Mutating an antibody Fv against a STAS-like domain protein

The target is the STAS-like domain-containing protein of Desulfovirgula thermocuniculi.

Target sequence: MRLFLGRYGPCLAGRALGREVRERIRETLAGSDRVILDFGGVEVASHGFCDEAFGKLAQEMGFSAFKRAVRFSNCSEDVAAVVRYALRERSRAVEGV

Starting Fv, with heavy (H:) and light (L:) chains each numbered sequentially: VH: QVQLVQSGAEVKKPGSSVKVSCKASGGTSNLFLISWVRQAPGQGLEWMGWIITIYGITNYAQKFQGRVIITADESSNTAYMELNSLKSEDTAVYYCAKVLTKFKYSGGGYTYTMEVIWGQGTMVTVSS VL: DIVLTQTPLSLPVSLGDQASISCRSSQSIEDDFFPPSLHWYLQKPGQSPKLLIYKVSNRASGVPDRFSGSGSGTDFTLKISRVEAEDLGVYFCSQSDFDNVVTFGAGTKLELK

Here is the predicted structure of the unmutated complex.
């Protein structure tokens, strides 16, 4: 199952949008084992957005379950850097670092 | 067209520090993610770290942890790399670099291409 | 840190030859969440590096189709089907891992016999 995040515009920002995207991912995973998050057309994804949408979701699901269920595609290097940072930030918080 | 323009060459003594600037000009881009890479004479490329400028988030190569400080000034669209406690092996050309992504909508989907813009390089010579 | 090992370090060729350069990583660079961020650069004397291939197999703008990239896991290859004089220089691979740490290979010098 593929979710096209570019539908929200070229700039993914704000924690409210992040929460909305998190819920869309949850809904998708209720009906499918996997989701591909397609960032085609996305130029910027803010840290707050990435933390709400992906960081918190990974923490809630557990990183093993998140790793099995979620893939990122069509990310610019700028976007990938922020997504990785948000995911690692939440991973370190769980480990007590 | 976006260009990265770096500060001029420097000659430094061992134990001192150097701060190299990297200013983006031409076009409308903010710096956002800027990397610093150095190259000693006749040697390969060595990544030093990067900064996400609007957040002040940095990531440094382990080799430079504790000696390198990467900063940015959003108002002047300029990033800086400061290397402390200089040694002769720090003699190198220092580059800043930025990845640009261009998006094109066609055929019912997006395609994009990657470009990398490098500064012209800053020679830093460390000698007694 | 992930070590990228390039072979050969020096590759003497005649113009028109096929050339092949290997880049091997010390561990898989297939990100759990992302495709590999493995790139190839060409650097000519006195110049900044220039991007040739990004994300394993995609040619950068203006790069001739005689250049191709391939690979997965730990093994990656840059090929030049017919070497031209403008292709001479030093080739570097690079990668970015899940911790956002970037490393480069040591370089492969493509030079005339």
């Amino acid at each position: 199952m593929r979710l096209f995040l570019g539908r929200y515009g070229p700039c993914l920002a704000g924690r409210a949008l992040g929460r909305e995207v998190r819920e869309r991912i949850r809904e998708t995973l209720a009906g499918s084992d996997r989701v591909i998050l397609d960032f085609g057309g996305v130029e910027v994804a803010s840290h707050g957005f990435c933390d709400e949408a992906f960081g918190k979701l990974a923490q809630e699901m557990g990183f093993s379950a998140f790793k099995r269920a979620v893939r990122f595609s069509n990310c610019s290097e700028d976007v990938a850097a922020v997504v990785r940072y948000a995911l690692r930030e939440r991973s370190r918080a769980v480990e007590g670092v | 067209q976006v260009q990265l323009v770096q500060s001029g060459a420097e000659v430094k003594k061992p134990g001192s520090s150097v701060k190299v600037s990297c200013k983006a000009s031409g076009g409308t881009s903010n710096l956002f993610l800027i990397s610093w890479v150095r190259q000693a004479p006749g040697q390969g490329l060595e990544w030093m770290g990067w900064i996400i400028t609007i957040y002040g988030i940095t990531n440094y190569a382990q080799k430079f942890q504790g000696r390198v400080i990467i900063t940015a000034d959003e108002s002047s669209n300029t990033a800086y790399m400061e290397l402390n406690s200089l040694k002769s092996e720090d003699t190198a050309v220092y580059y800043c670099a930025k990845v640009l992504t261009k998006f094109k909508y066609s055929g019912g989907g997006y395609t994009y291409t990657m470009e990398v813009i490098w500064g012209q390089g800053t020679m830093v010579t460390v000698s007694s | 840190d992930i070590v990228l090992t390039q072979t050969p370090l020096s590759l003497p060729v005649s113009l028109g030859d096929q050339a092949s350069i290997s880049c091997r990583s010390s561990q898989s660079i297939e990100d759990d969440f992302f495709p590999p961020s493995l790139h190839w650069y060409l650097q000519k004397p006195g110049q900044s590096p220039k991007l040739l291939i990004y994300k394993v197999s995609n040619r950068a703008s203006g790069v001739p189709d005689r250049f191709s990239g391939s690979g997965s896991g730990t093994d990656f290859t840059l090929k030049i089907s017919r070497v031209e004089a403008e292709d001479l220089g030093v080739y570097f691979c690079s990668q970015s891992d899940f911790d956002n740490v970037v490393t480069f290979g040591a370089g492969t010098k493509l030079e005339l016999k």

Every structure and binding outcome here comes from prediction, and none has been measured.

1. With the starting design as the reference, what does D to V at position L:97, in CDR-L3, do? Result: It is predicted to impair binding, so the reference stands. The backbone of L:D97 hydrogen-bonds to target R84, whereas valine only grazes it. The bonds from L:S96 to R84 and from L:K55 to target C75 also go. Since valine has the same backbone atoms, the effect may be an indirect shift of the loop.

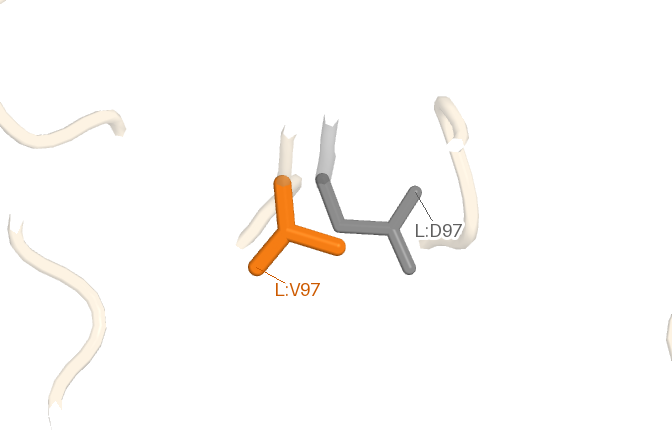
D to V at L:97, with no target residue near enough to draw; close-ups show old side chains in gray, new ones in orange and target residues in blue. The close-ups each come from a single predicted structure, whose polar contacts are dashed; the text follows the consensus of the predictions, so the two can differ.

2. How does a variant fare with Y to N at position H:112 and D to R at position L:31? Result: It underperforms in silico and is dropped. H:Y112, in CDR-H3, lies against target N74 and C75 and hydrogen-bonds to the N74 backbone; the shorter asparagine hardly reaches either. L:31 has no lasting target contact with either charge, and L:N100 loses its bond to target A81. Neither mutation can be blamed separately.

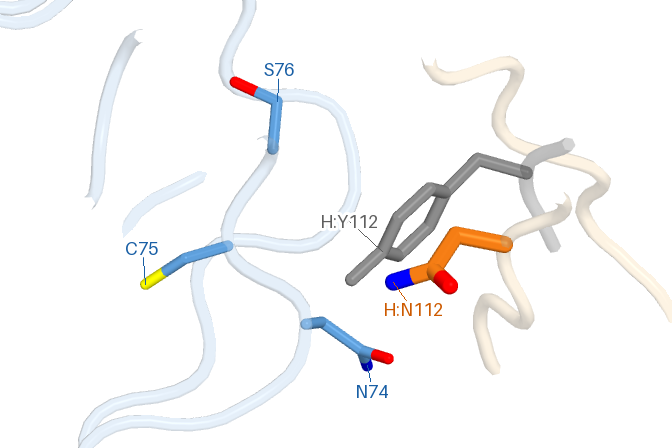
Y to N at H:112, with target N74, C75 and S76.

3. What follows from F to K at position H:103, F to I at position L:34 and N to H at position L:100? Result: The calculation strongly disfavors the variant, and it is discarded. No reliable bound arrangement emerges, so new contacts cannot be read. In the reference, H:F103 covers target G41 and V42, L:F34 nestles among F72, C75, A80, V83 and R84, and L:N100 hydrogen-bonds to A81 and R84. Disturbing all these sites together may be too much.

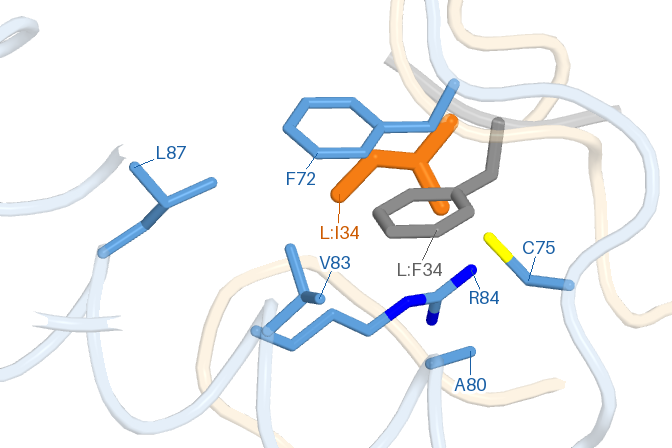
F to I at L:34, with target F72, C75, A80, V83, R84 and L87.

4. What about S to I at position L:96, in CDR-L3? Result: This mutation is predicted to improve binding, and the variant becomes the reference. Serine hydrogen-bonds to target R84, while the nonpolar isoleucine only brushes E77 and R84. L:D97 and L:F98 also lose contacts with R84, and L:K55 its bond to C75. The contacts do not explain the gain.

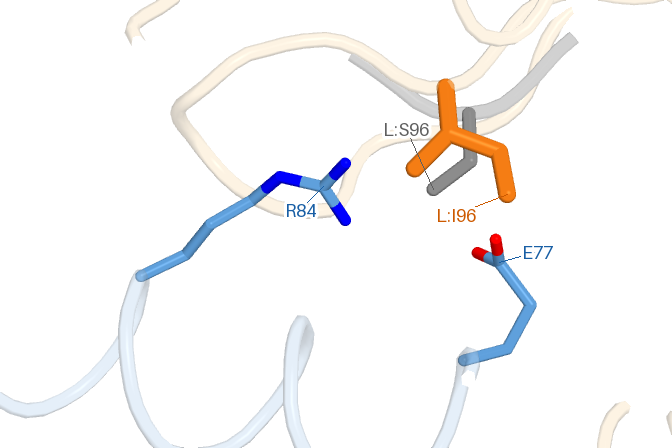
S to I at L:96, with target E77 and R84.

5. How does the model treat I to F at position L:96 with N to E at position L:100? Result: It finds the variant much less likely to bind, and the reference is kept. The larger phenylalanine rests on target R84. Glutamate forms a salt bridge with R88 and a hydrogen bond to the Y85 backbone, but gives up asparagine's bonds to A81 and R84. L:D32 and L:S37 lose their hold on R84 too. The new bonds farther along the helix seem a poor trade for the polar network around R84.

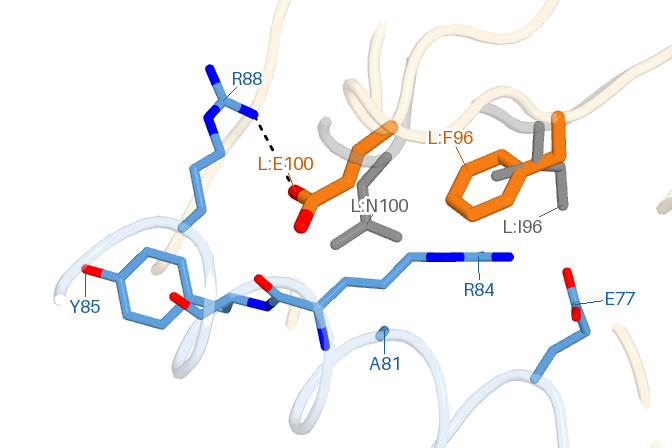
N to E at L:100 and I to F at L:96, with target E77, A81, R84, Y85 and R88.

6. What is the effect of F to L at position H:103, F to I at position L:34 and D to S at position L:99? Result: The combination is disfavored by the calculation and is not kept. H:L103 still touches target N74 but leaves G40 and G41. L:I34 retains F72 and R84 but lets go of C75, A80 and V83. L:99 stays against R88. Smaller aliphatic side chains probably cover these surfaces less well than rings do, despite new hydrogen bonds to E77 elsewhere.

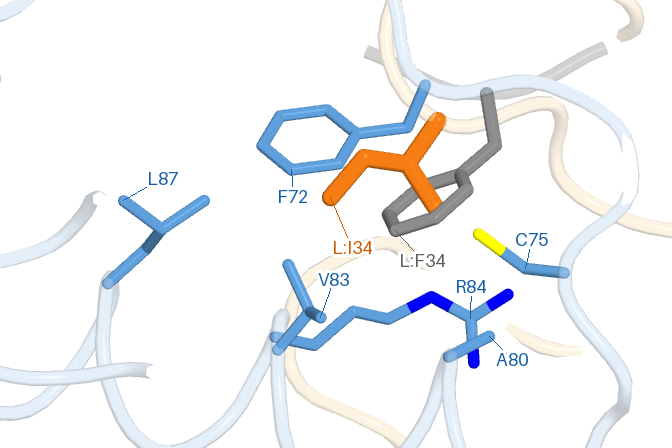
F to I at L:34, with target F72, C75, A80, V83, R84 and L87.

7. How does a variant do with K to R at position H:98, F to Y at position L:98 and N to D at position L:100? Result: It underperforms badly in silico, with no trustworthy placement on the target, and is dropped. In the reference, H:K98 forms a salt bridge with target D78, L:F98 leans on L87 and R88, and L:N100 bonds to A81 and R84. Each swap looks mild, but aspartate lacks the amide NH2 that can donate to a backbone carbonyl. That is one possible cause, untested alone.

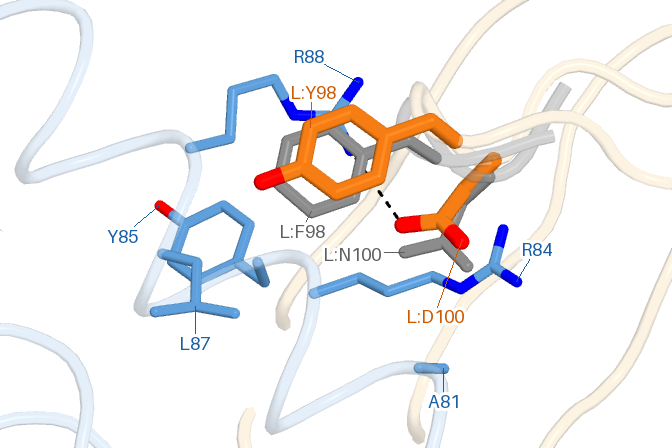
N to D at L:100 and F to Y at L:98, with target A81, R84, Y85, L87 and R88.

8. What comes of F to Y at position H:103 with P to D at position L:35? Result: By the model, this variant is more likely to bind, and it is the new reference. Tyrosine keeps a ring over target G40 and G41 and adds hydrogen bonds to the backbone of N74 and S76. In CDR-L1, a proline that only skims F72 gives way to an aspartate forming a salt bridge with R71. L:K55 also regains its bond to C75. Both mutations supply plausible polar partners, and their shares cannot be separated.

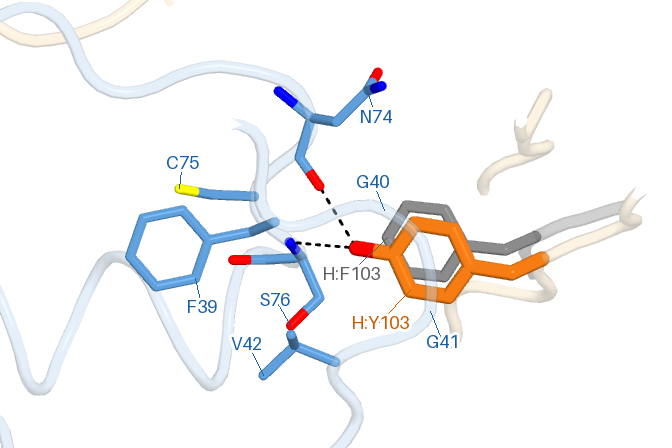
F to Y at H:103, with target G40, G41, N74, C75 and S76.

9. What happens with F to Y at position H:32, V to F at position H:99 and D to G at position L:35? Result: Predicted binding is essentially unchanged, so the reference stays. H:Y32, in CDR-H1, keeps target D78 and V82, reaches V44 and hydrogen-bonds to the A45 backbone. H:F99 meets E77 as valine does. Glycine gives up the salt bridge with R71, so gains and losses may cancel.

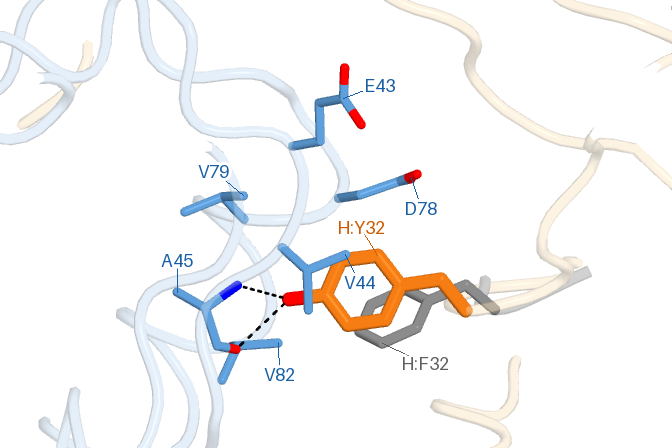
F to Y at H:32, with target V44, A45, D78 and V82.

10. How do L to I at position H:33, V to A at position H:99 and Y to G at position H:112 fare together? Result: The variant outperforms the reference in silico and replaces it. H:I33 keeps target D78 but loses A81, H:A99 still meets E77, and H:G112 largely withdraws from N74. Meanwhile, the H:Y110 backbone gains a hydrogen bond to N74 and H:M114 settles against E77. Less bulk may let CDR-H3 seat differently, though no single mutation can be credited.

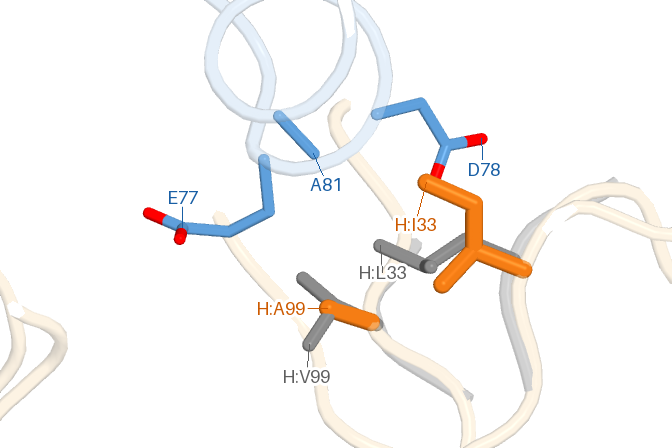
L to I at H:33 and V to A at H:99, with target E77, D78 and A81.

11. What does D to R at position L:35 do? Result: The model rates it less likely to bind, and aspartate stays. L:D35 pairs with target R71 and now also hydrogen-bonds to the N74 backbone. Arginine holds no consistent contact, and L:D32 loses its backbone bond to target R34. A positive charge is presumably a poor neighbor for R71.

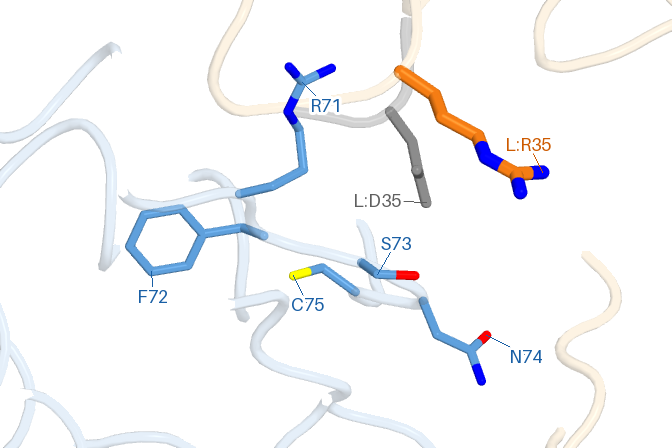
D to R at L:35, with target R71, F72, S73 and N74.

12. And D to I at position L:35? Result: This mutation is predicted to impair binding and is left out. Isoleucine can replace neither the salt bridge with target R71 nor the bond to N74. L:D32 again releases R34, and L:F98 leaves R84. Because an uncharged residue also does worse, losing aspartate's interactions seems to matter even without charge repulsion.

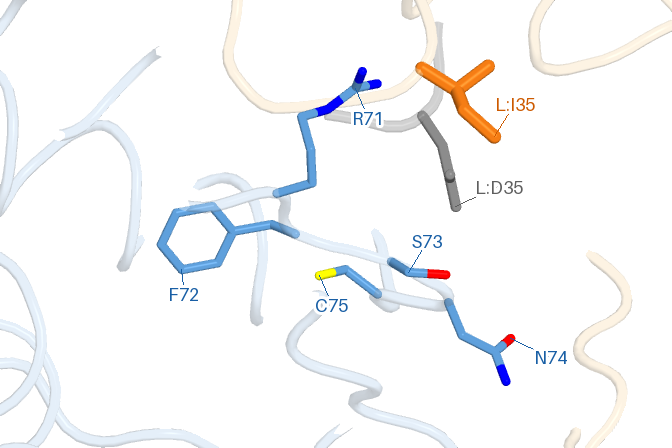
D to I at L:35, with target R71, F72, S73 and N74.

13. What about Y to F at position H:55, in CDR-H2, with D to R at position L:35? Result: The pair is heavily disfavored by the calculation, and neither is kept. Phenylalanine lies against target S46 and H47 but lacks tyrosine's hydrogen bond to the H47 backbone. L:R35 again forfeits R71 and N74. The drop exceeds that of the arginine alone in variant 11, suggesting that the H:Y55 hydroxyl contributes.

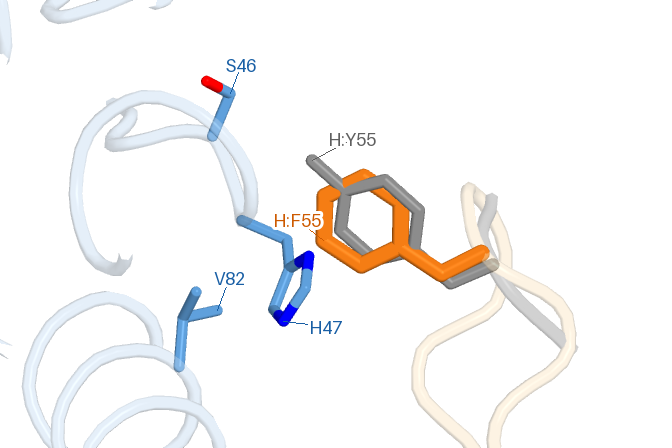
Y to F at H:55, with target S46, H47 and V82.

14. What is the effect of D to S at position L:99 by itself? Result: It performs about as well as the reference in silico, and aspartate is retained. Serine stays against target R88 and trades the salt bridge for a hydrogen bond. A charge seems optional here, which also points toward the phenylalanine replacements as the likelier trouble in variant 6.

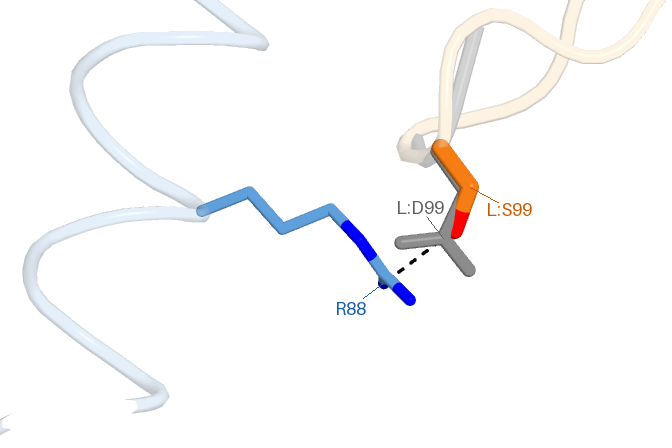
D to S at L:99, with target R88.

15. How does N to V at position L:100 fare? Result: It is predicted to impair binding severely, so asparagine stays. Valine still touches target R84 but loses contact with A81 and the hydrogen bonds to both. L:D32 also loses its bond to R34. This isolated mutation suggests that the amide is an anchor on the helix, consistent with the poor predictions for variants carrying histidine, glutamate or aspartate here.

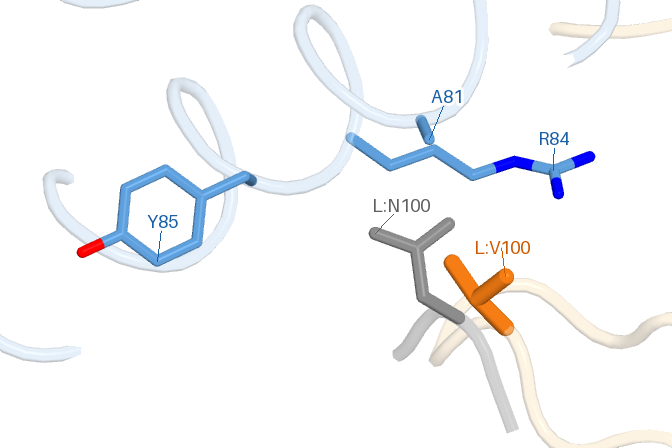
N to V at L:100, with target A81, R84 and Y85.

16. What follows from T to K at position H:101, S to N at position L:37 and D to Q at position L:99? Result: This variant is far less likely to bind, by the model, and is set aside. H:K101 keeps target S76 and adds a hydrogen bond to the C75 backbone, while L:K55 loses its own bond there. L:N37 drops serine's bond to R84, and L:Q99 touches R88 without a salt bridge. Competition at C75 or a looser grip on R84 could be responsible.

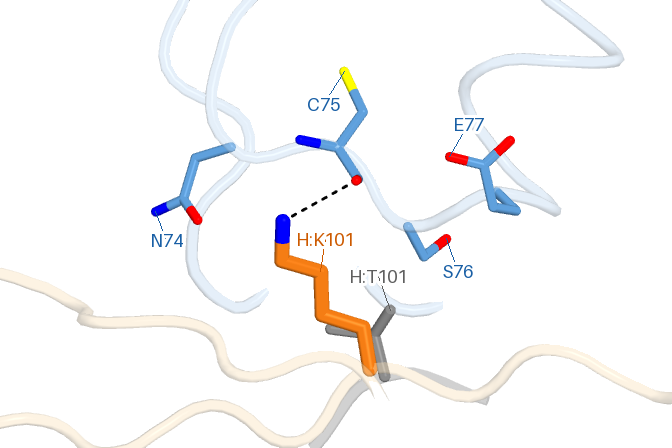
T to K at H:101, with target N74, C75, S76 and E77.

17. How does a variant do with Y to R at position H:103, F to H at position L:33 and F to M at position L:98? Result: It underperforms by a wide margin in silico, leaving the reference in place. H:R103 forms a salt bridge with target E43 but abandons G40, G41, N74 and S76, and H:Y110 loses contacts nearby. L:H33 keeps the backbone pairing with F72 and bonds to the V70 backbone, but loses L87. L:M98 leaves L87 and R88. The new polar contacts apparently cannot make up for the lost aromatic coverage.

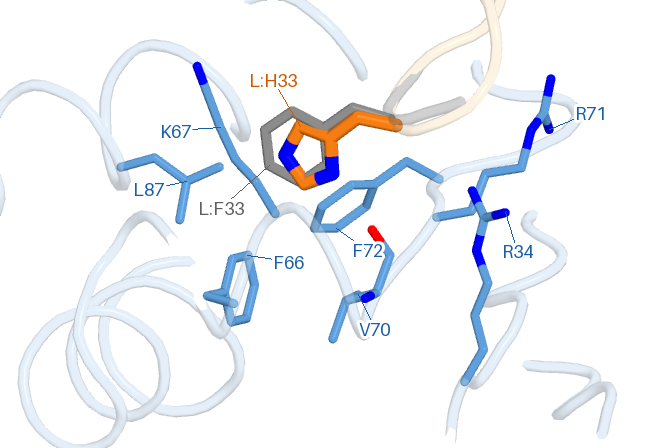
F to H at L:33, with target F66, K67, V70, F72 and L87.

The best design is variant 10, which has a confidently modelled interface and is predicted to bind far better than the start. It carries S to I at L:96, P to D at L:35, F to Y at H:103, L to I at H:33, V to A at H:99 and Y to G at H:112.

Final sequence: VH: QVQLVQSGAEVKKPGSSVKVSCKASGGTSNLFIISWVRQAPGQGLEWMGWIITIYGITNYAQKFQGRVIITADESSNTAYMELNSLKSEDTAVYYCAKALTKYKYSGGGYTGTMEVIWGQGTMVTVSS VL: DIVLTQTPLSLPVSLGDQASISCRSSQSIEDDFFDPSLHWYLQKPGQSPKLLIYKVSNRASGVPDRFSGSGSGTDFTLKISRVEAEDLGVYFCSQIDFDNVVTFGAGTKLELK

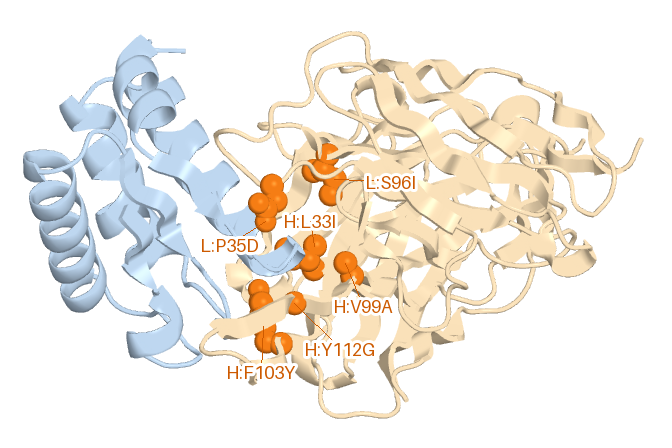
The final complex, with the target in pale blue, the binder in pale orange and side chains that differ from the start as orange spheres.

What does this target want from a binder? Along its helix from E77 to R88, the predictions favor asparagine at L:100, bonded to A81 and R84. The best design supports it with L:S37 on R84 and H:K98 paired with D78, while either aspartate or serine at L:99 serves R88. Beside the strand bearing R71 and F72, they favor aspartate at L:35 and, on evidence from combined mutations, phenylalanines at L:33, L:34 and L:98 over the nonpolar surface around F72 and L87.

They also favor tyrosines at H:103 and H:55, where a ring covers the surface and a hydroxyl can reach the target backbone, near N74 and S76 for the first and at H47 for the second. Isoleucine is preferred to serine at L:96, and small residues at H:99 and H:112 do well in combination with H:I33. The predictions argue against replacing L:N100, putting arginine or isoleucine at L:35 or valine at L:97, and giving up the central aromatic contacts for a new salt bridge.